# A Helical Minibinder for a P27-Family Terminase Small Subunit

The target was a P27-family small subunit of phage terminase, the machinery that packages viral DNA. Its largely helical binding site combined aromatic and aliphatic side chains with patches of charge.

Target sequence: MAETSLVQFKLPKNVKHKEAKKLICNLVRDMNERGELAPFDVALLHRMATAYEMYLICVDKITTDGMTMTNKKGEMVKRPEVNILKENWSQFLELAKEFGLTAMSKRKLKTMKNIDEAIQSPLKEYLREHQV

Starting binder sequence: MEISLEDVNSEEMRELIEETLERLERIYRESKERGDSDESIREIFEIIIEELFFLAFLIALRNS

Modelled complex:
């Protein structure tokens, strides 16, 4: 029987953030619409979801508690979550390359030209509107 | 004006961008109040901005 959407893909149980659920579920839907979901892709999507979840956990921690902490000698040092955040974001991007989802892994130059113009305008407008 | 599966996915991705921007603003505000260094704030901002580029890229890719 043909699968129509997310029915056969199950997010890892440790993925709690709705942001991670939205991102991965959208990727799965895109792949299902193209008939491109294979067993190996499920494993990569699980890894991507886990990396993004850990990234978000670390971002939450830094938001709440800051980027530095005091070590046992009383010295201010970088909180470990800063590095864990960076490592997990890097892992997420490496995995995204396997699906052609980054500018560096684009399939054709034509797509890159159109995407570059389309990306910069919306992102710049979002940043301007929110004064960040 | 029909909502297609592609439109629904794009809307969810736009919501994710907005939530990420809110997170960026909150980190900035809280970090300044705590007295975090500008270098530390910039380090985290660069990563979250890279995430925003990635999310915007996904939306543009679907529309092309």

The 64-residue binder engaged the site through two helices. The first lay against target Leu23, Asn26 and Thr63, while the second met target Tyr52, Tyr55, Trp89 and Leu101. All structures and binding effects described here were computed, not measured. Each round made one mutation in the parent sequence, the best design up to that point, and only improvements were carried forward.

## 1. Glutamate 51 to alanine

With glutamate 51 changed to alanine, predicted binding was greatly diminished. This second-helix glutamate had hydrogen-bonded to target Tyr52 and Tyr55. Alanine still touched target Tyr55 and Trp89, but both bonds vanished and the binder shifted. The carboxylate probably anchored the helix by pairing with the tyrosine hydroxyls.

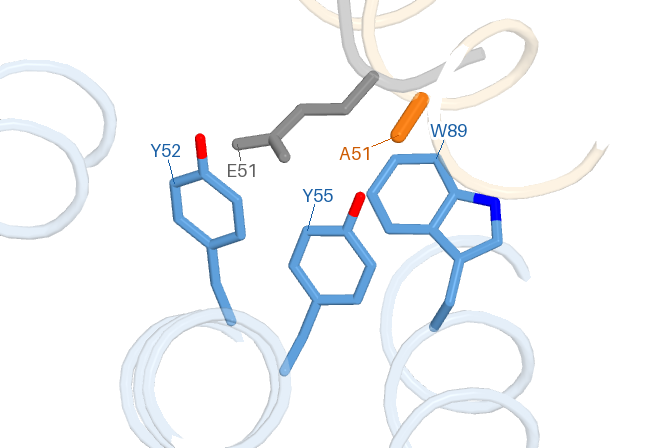
Glutamate 51 (gray) to alanine (orange), with target Tyr52, Tyr55 and Trp89 in blue. Dashes in these pictures mark polar contacts in a single prediction; the text goes by what most predictions agree on, which may be fewer bonds.

## 2. Leucine 61 to arginine

Mutating leucine 61 to arginine pushed predicted binding upward, and the change was kept. Near the end of the second helix, leucine had only grazed target Leu101. Arginine rested against that residue, formed salt bridges with target Asp30 and Glu36, and made a backbone hydrogen bond with target Arg34. These gains apparently outweighed any repulsion between the two arginines.

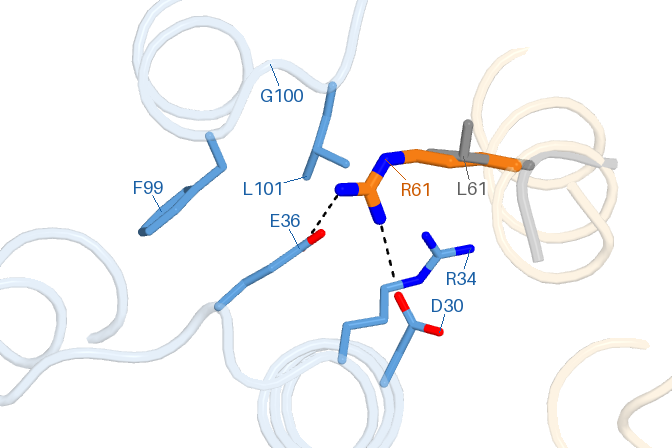
Leucine 61 to arginine, with the old binder superimposed on the new pose, beside target Asp30, Arg34, Glu36 and Leu101.

## 3. Methionine 13 to leucine

In silico, methionine 13 to leucine improved affinity over the parent sequence and was retained. Both first-helix side chains lay against target Asn26. Elsewhere, binder Leu58 gained contact with target Leu27, while binder Glu12 lost its hydrogen bond to target Asn26. These contacts did not clearly explain the gain.

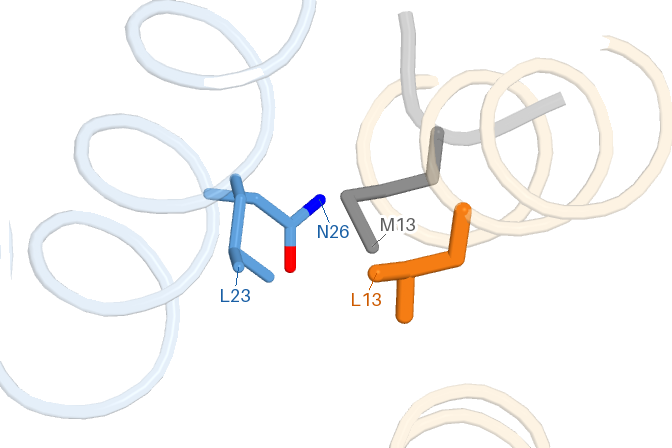
Methionine 13 to leucine, with target Leu23 and Asn26.

## 4. Glutamate 12 to aspartate

For glutamate 12 to aspartate, binding was expected to hold. The shorter acid traded a salt bridge with target Arg29 for a hydrogen bond to target Asn26 and contact with target Lys22. The binder's amino terminus gained packing while its Arg62 lost salt bridges, changes that may have cancelled out.

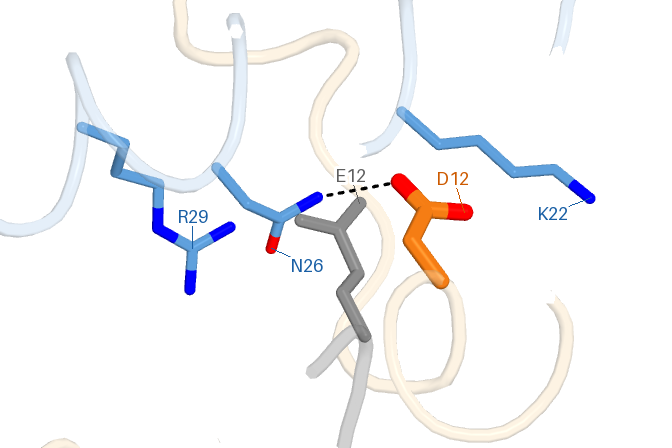
Glutamate 12 to aspartate, near target Lys22, Asn26 and Arg29.

## 5. Isoleucine 27 to serine

Applied to the parent sequence, isoleucine 27 to serine disfavored modelled binding. Serine preserved this first-helix contact with target Thr63 and even added a hydrogen bond to it. That bond, formed in competition with water, probably could not replace isoleucine's larger nonpolar surface.

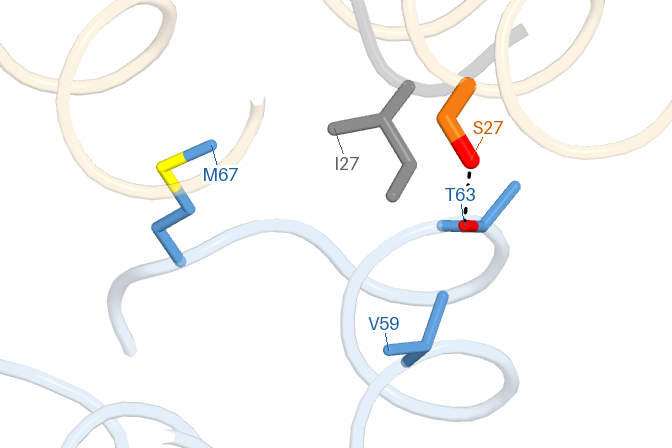
Isoleucine 27 to serine, with target Val59, Thr63 and Met67.

## 6. Arginine 26 to lysine

The arginine 26 to lysine variant resembled the parent sequence in predicted affinity. Both long, positive side chains leaned from the first helix onto target Thr63, suggesting that either could supply this contact.

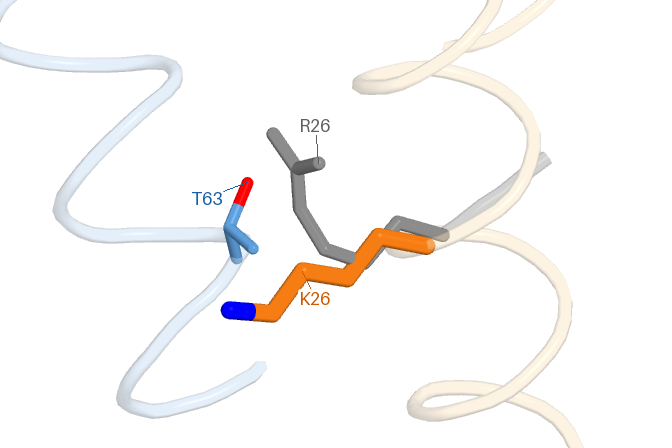
Arginine 26 to lysine, beside target Thr63.

## 7. Glutamate 18 to methionine

With glutamate 18 changed to methionine, computed binding appeared unaffected. Neither first-helix residue engaged the target consistently, so the added hydrophobic surface presumably found no partner.

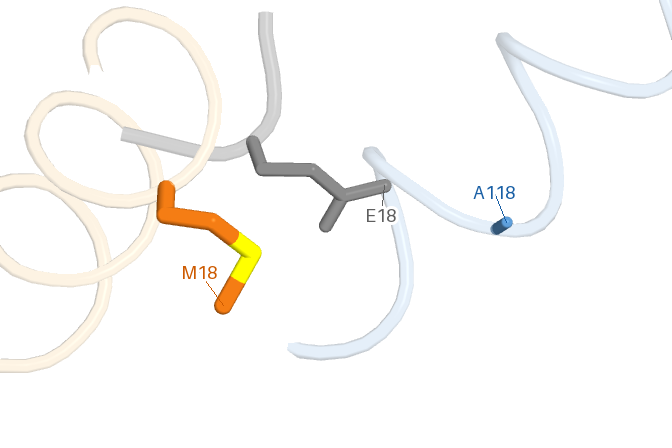
Glutamate 18 to methionine, with target Ala118.

## 8. Alanine 60 to histidine

Changing alanine 60 to histidine left predicted binding essentially where it was. At this position late in the second helix, the imidazole ring made no lasting target contact, and neither had the methyl group.

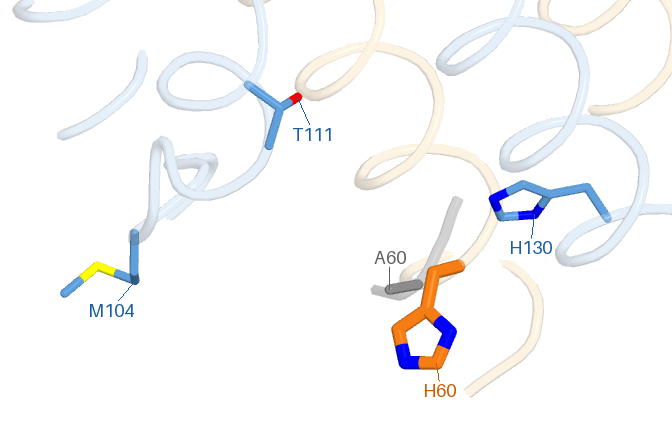
Alanine 60 to histidine, with target Met104, Thr111 and His130.

## 9. Leucine 24 to alanine

In silico, the leucine 24 to alanine variant's affinity was on par with that of the parent sequence. Neither side chain touched the target reliably, so trimming this first-helix residue probably removed little from the interface as it then stood.

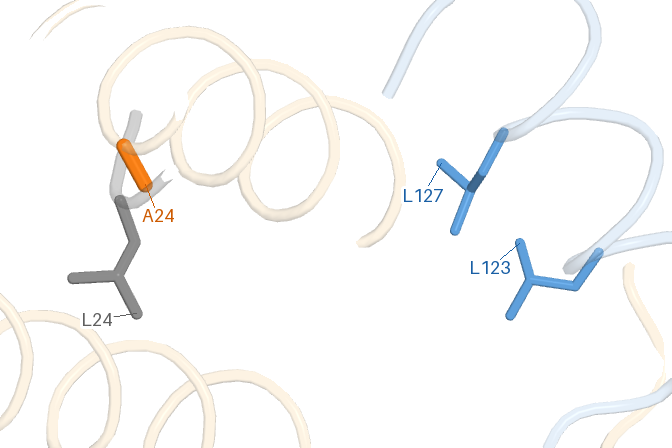
Leucine 24 to alanine, with target Leu123 and Leu127.

## 10. Asparagine 9 to aspartate

For asparagine 9 to aspartate, binding was predicted to stay level. This loop residue had made a backbone hydrogen bond with target Asn26 and another hydrogen bond to target Arg29. Aspartate instead formed a salt bridge with that arginine but lay near target Glu33, where repulsion may have offset the attraction.

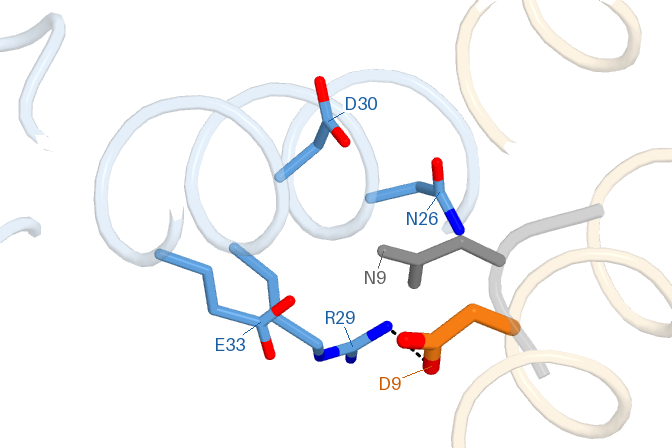
Asparagine 9 to aspartate, near target Asn26, Arg29 and Glu33.

## 11. Phenylalanine 57 to arginine

Applied to the parent sequence, phenylalanine 57 to arginine was neutral for modelled binding. The second-helix ring had rested on target Leu101, whereas arginine lay against target Met104 and Met112. Its long side chain seemingly replaced one packing interaction with another, without finding a salt bridge.

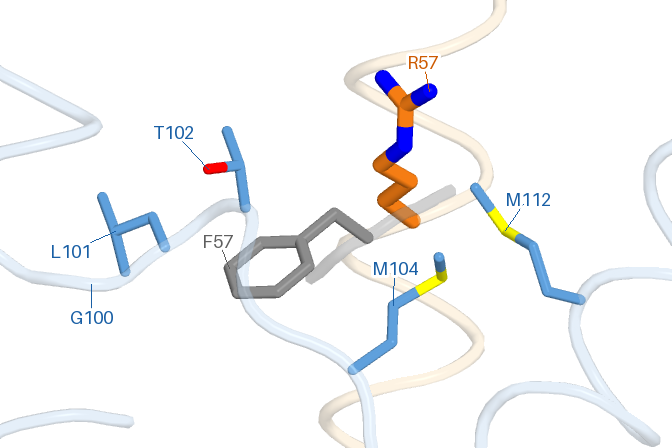
Phenylalanine 57 to arginine, with target Leu101, Met104 and Met112.

## 12. Leucine 21 to lysine

The leucine 21 to lysine variant had a computed affinity similar to that of the parent sequence. Its contact moved from target Leu123 to Pro122 as the binder repositioned. Binder Arg23 gained a salt bridge with target Asp60, while contacts with target Asn26 and Arg29 were lost, suggesting a roughly even exchange along the first helix.

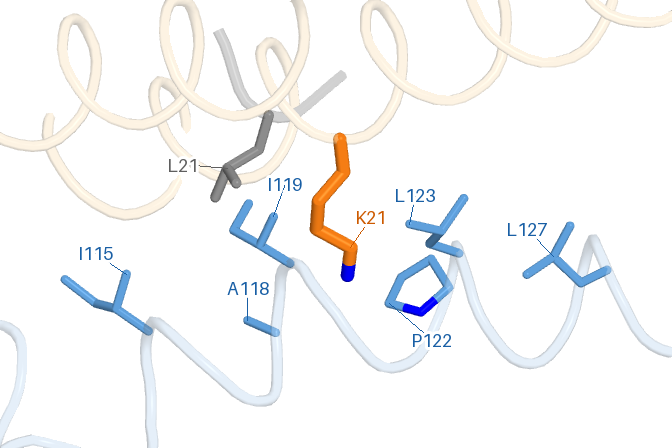
Leucine 21 to lysine, with target Ile119, Pro122 and Leu123.

## 13. Tyrosine 28 to alanine

With tyrosine 28 changed to alanine, predicted binding appeared unchanged. Neither residue held a persistent target contact at this stage, which may explain why the first helix could spare the ring.

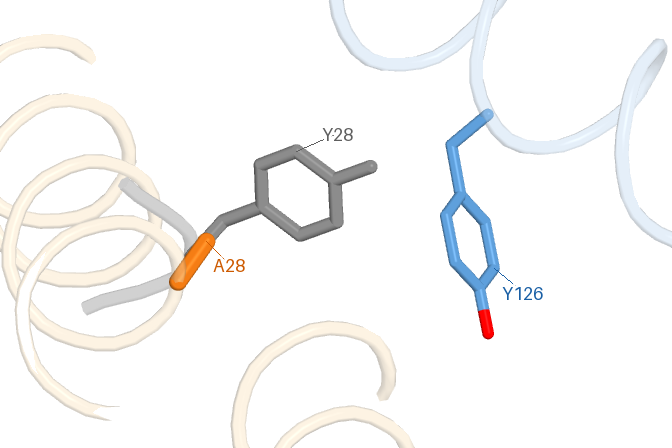
Tyrosine 28 to alanine, with target Tyr126.

## 14. Alanine 56 to phenylalanine

Mutating alanine 56 to phenylalanine scarcely moved computed binding. Like alanine, the ring found no stable partner on the target. Further along the second helix, binder Ile49 gained contact with target Leu123, without evident benefit.

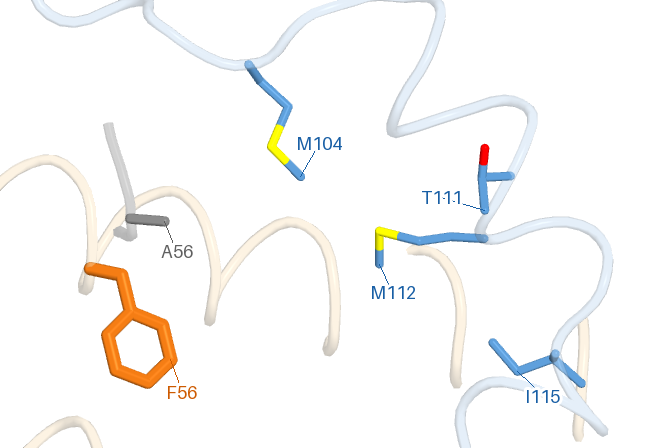
Alanine 56 to phenylalanine, with target Met104, Met112 and Ile115.

## 15. Phenylalanine 53 to glycine

For phenylalanine 53 to glycine, binding was expected to rise, and the mutation entered the parent sequence. The ring had contacted target Leu109 and Met112, whereas glycine formed a backbone-to-backbone hydrogen bond with target Met104. Binder Asp38, Ile49 and Phe54 gained contacts with target His130, Lys106 and Leu93, respectively. Although glycine generally destabilizes helices, removing the ring probably let the target's loop approach the second helix.

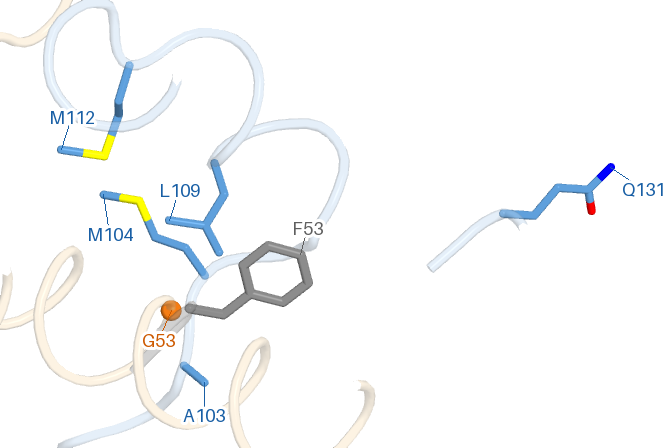
Phenylalanine 53 to glycine, with target Met104, Leu109 and Met112.

## 16. Glutamate 50 to isoleucine

Applied to the parent sequence, glutamate 50 to isoleucine disfavored predicted binding. Isoleucine still touched target Trp89 but lost the hydrogen bond to it, along with contact with target Leu93. The bond between binder Gly53 and target Met104 also disappeared. An acceptor for the indole NH likely helped seat this stretch of the second helix.

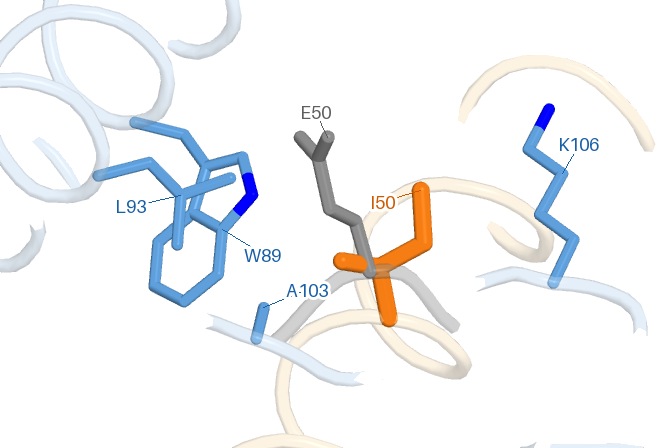
Glutamate 50 to isoleucine, with target Trp89, Leu93 and Lys106.

## 17. Arginine 42 to valine

The arginine 42 to valine variant had far lower predicted affinity than the parent sequence. From early in the second helix, arginine had hydrogen-bonded to the backbone of target His130 and touched target Val132. Valine lost both interactions, although it contacted target Tyr126 and His130 and made a backbone hydrogen bond with the tyrosine. Binder Gly53 again lost its bond to target Met104. Arginine's reach may have secured the target's tail in an arrangement that supported the wider interface.

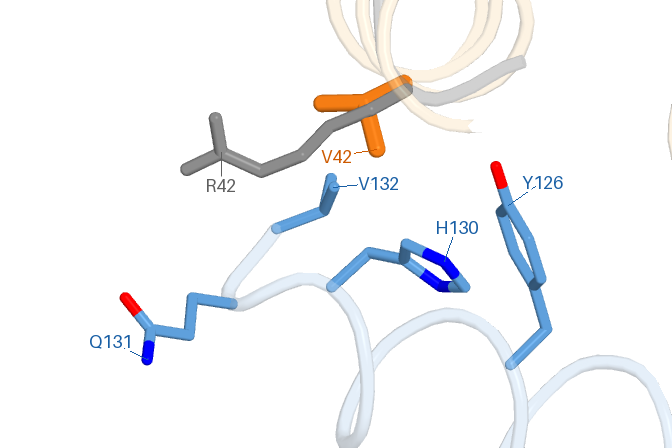
Arginine 42 to valine, with target Tyr126, His130 and Val132.

## The final design and the target's preferences

The best design emerged from round 15 and combined leucine 61 to arginine, methionine 13 to leucine and phenylalanine 53 to glycine. Its interface was modelled with confidence, and its predicted binding was far better than that of the starting design.

Final binder sequence: MEISLEDVNSEELRELIEETLERLERIYRESKERGDSDESIREIFEIIIEELGFLAFLIARRNS

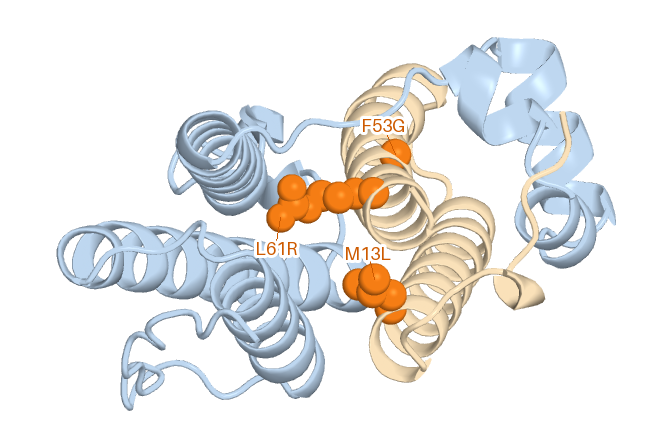
The final complex, with the target pale blue, the binder pale orange and side chains that differ from the start as orange spheres.

The predictions favored well-placed polar groups on the binder's second helix. Glu51 and Glu50 offered hydrogen-bond acceptors to the target's tyrosines and tryptophan, Arg42 reached the backbone of its tail, and Arg61 complemented its acidic patch. Glycine was preferred to phenylalanine at position 53, apparently because it allowed a close backbone approach. Binder Ile44, Ile47, Phe54 and Leu58 supplied hydrophobic packing, though none was tested by mutation. On the first helix, the predictions favored leucine over methionine at position 13 and isoleucine over serine at position 27.

The changes to avoid, by these predictions, were nonpolar replacements at binder positions 42, 50 and 51, a small polar residue at 27, and a return to bulk at 53. Larger or more hydrophobic side chains that found no target partner, as at positions 18, 56 and 60, brought no computed benefit.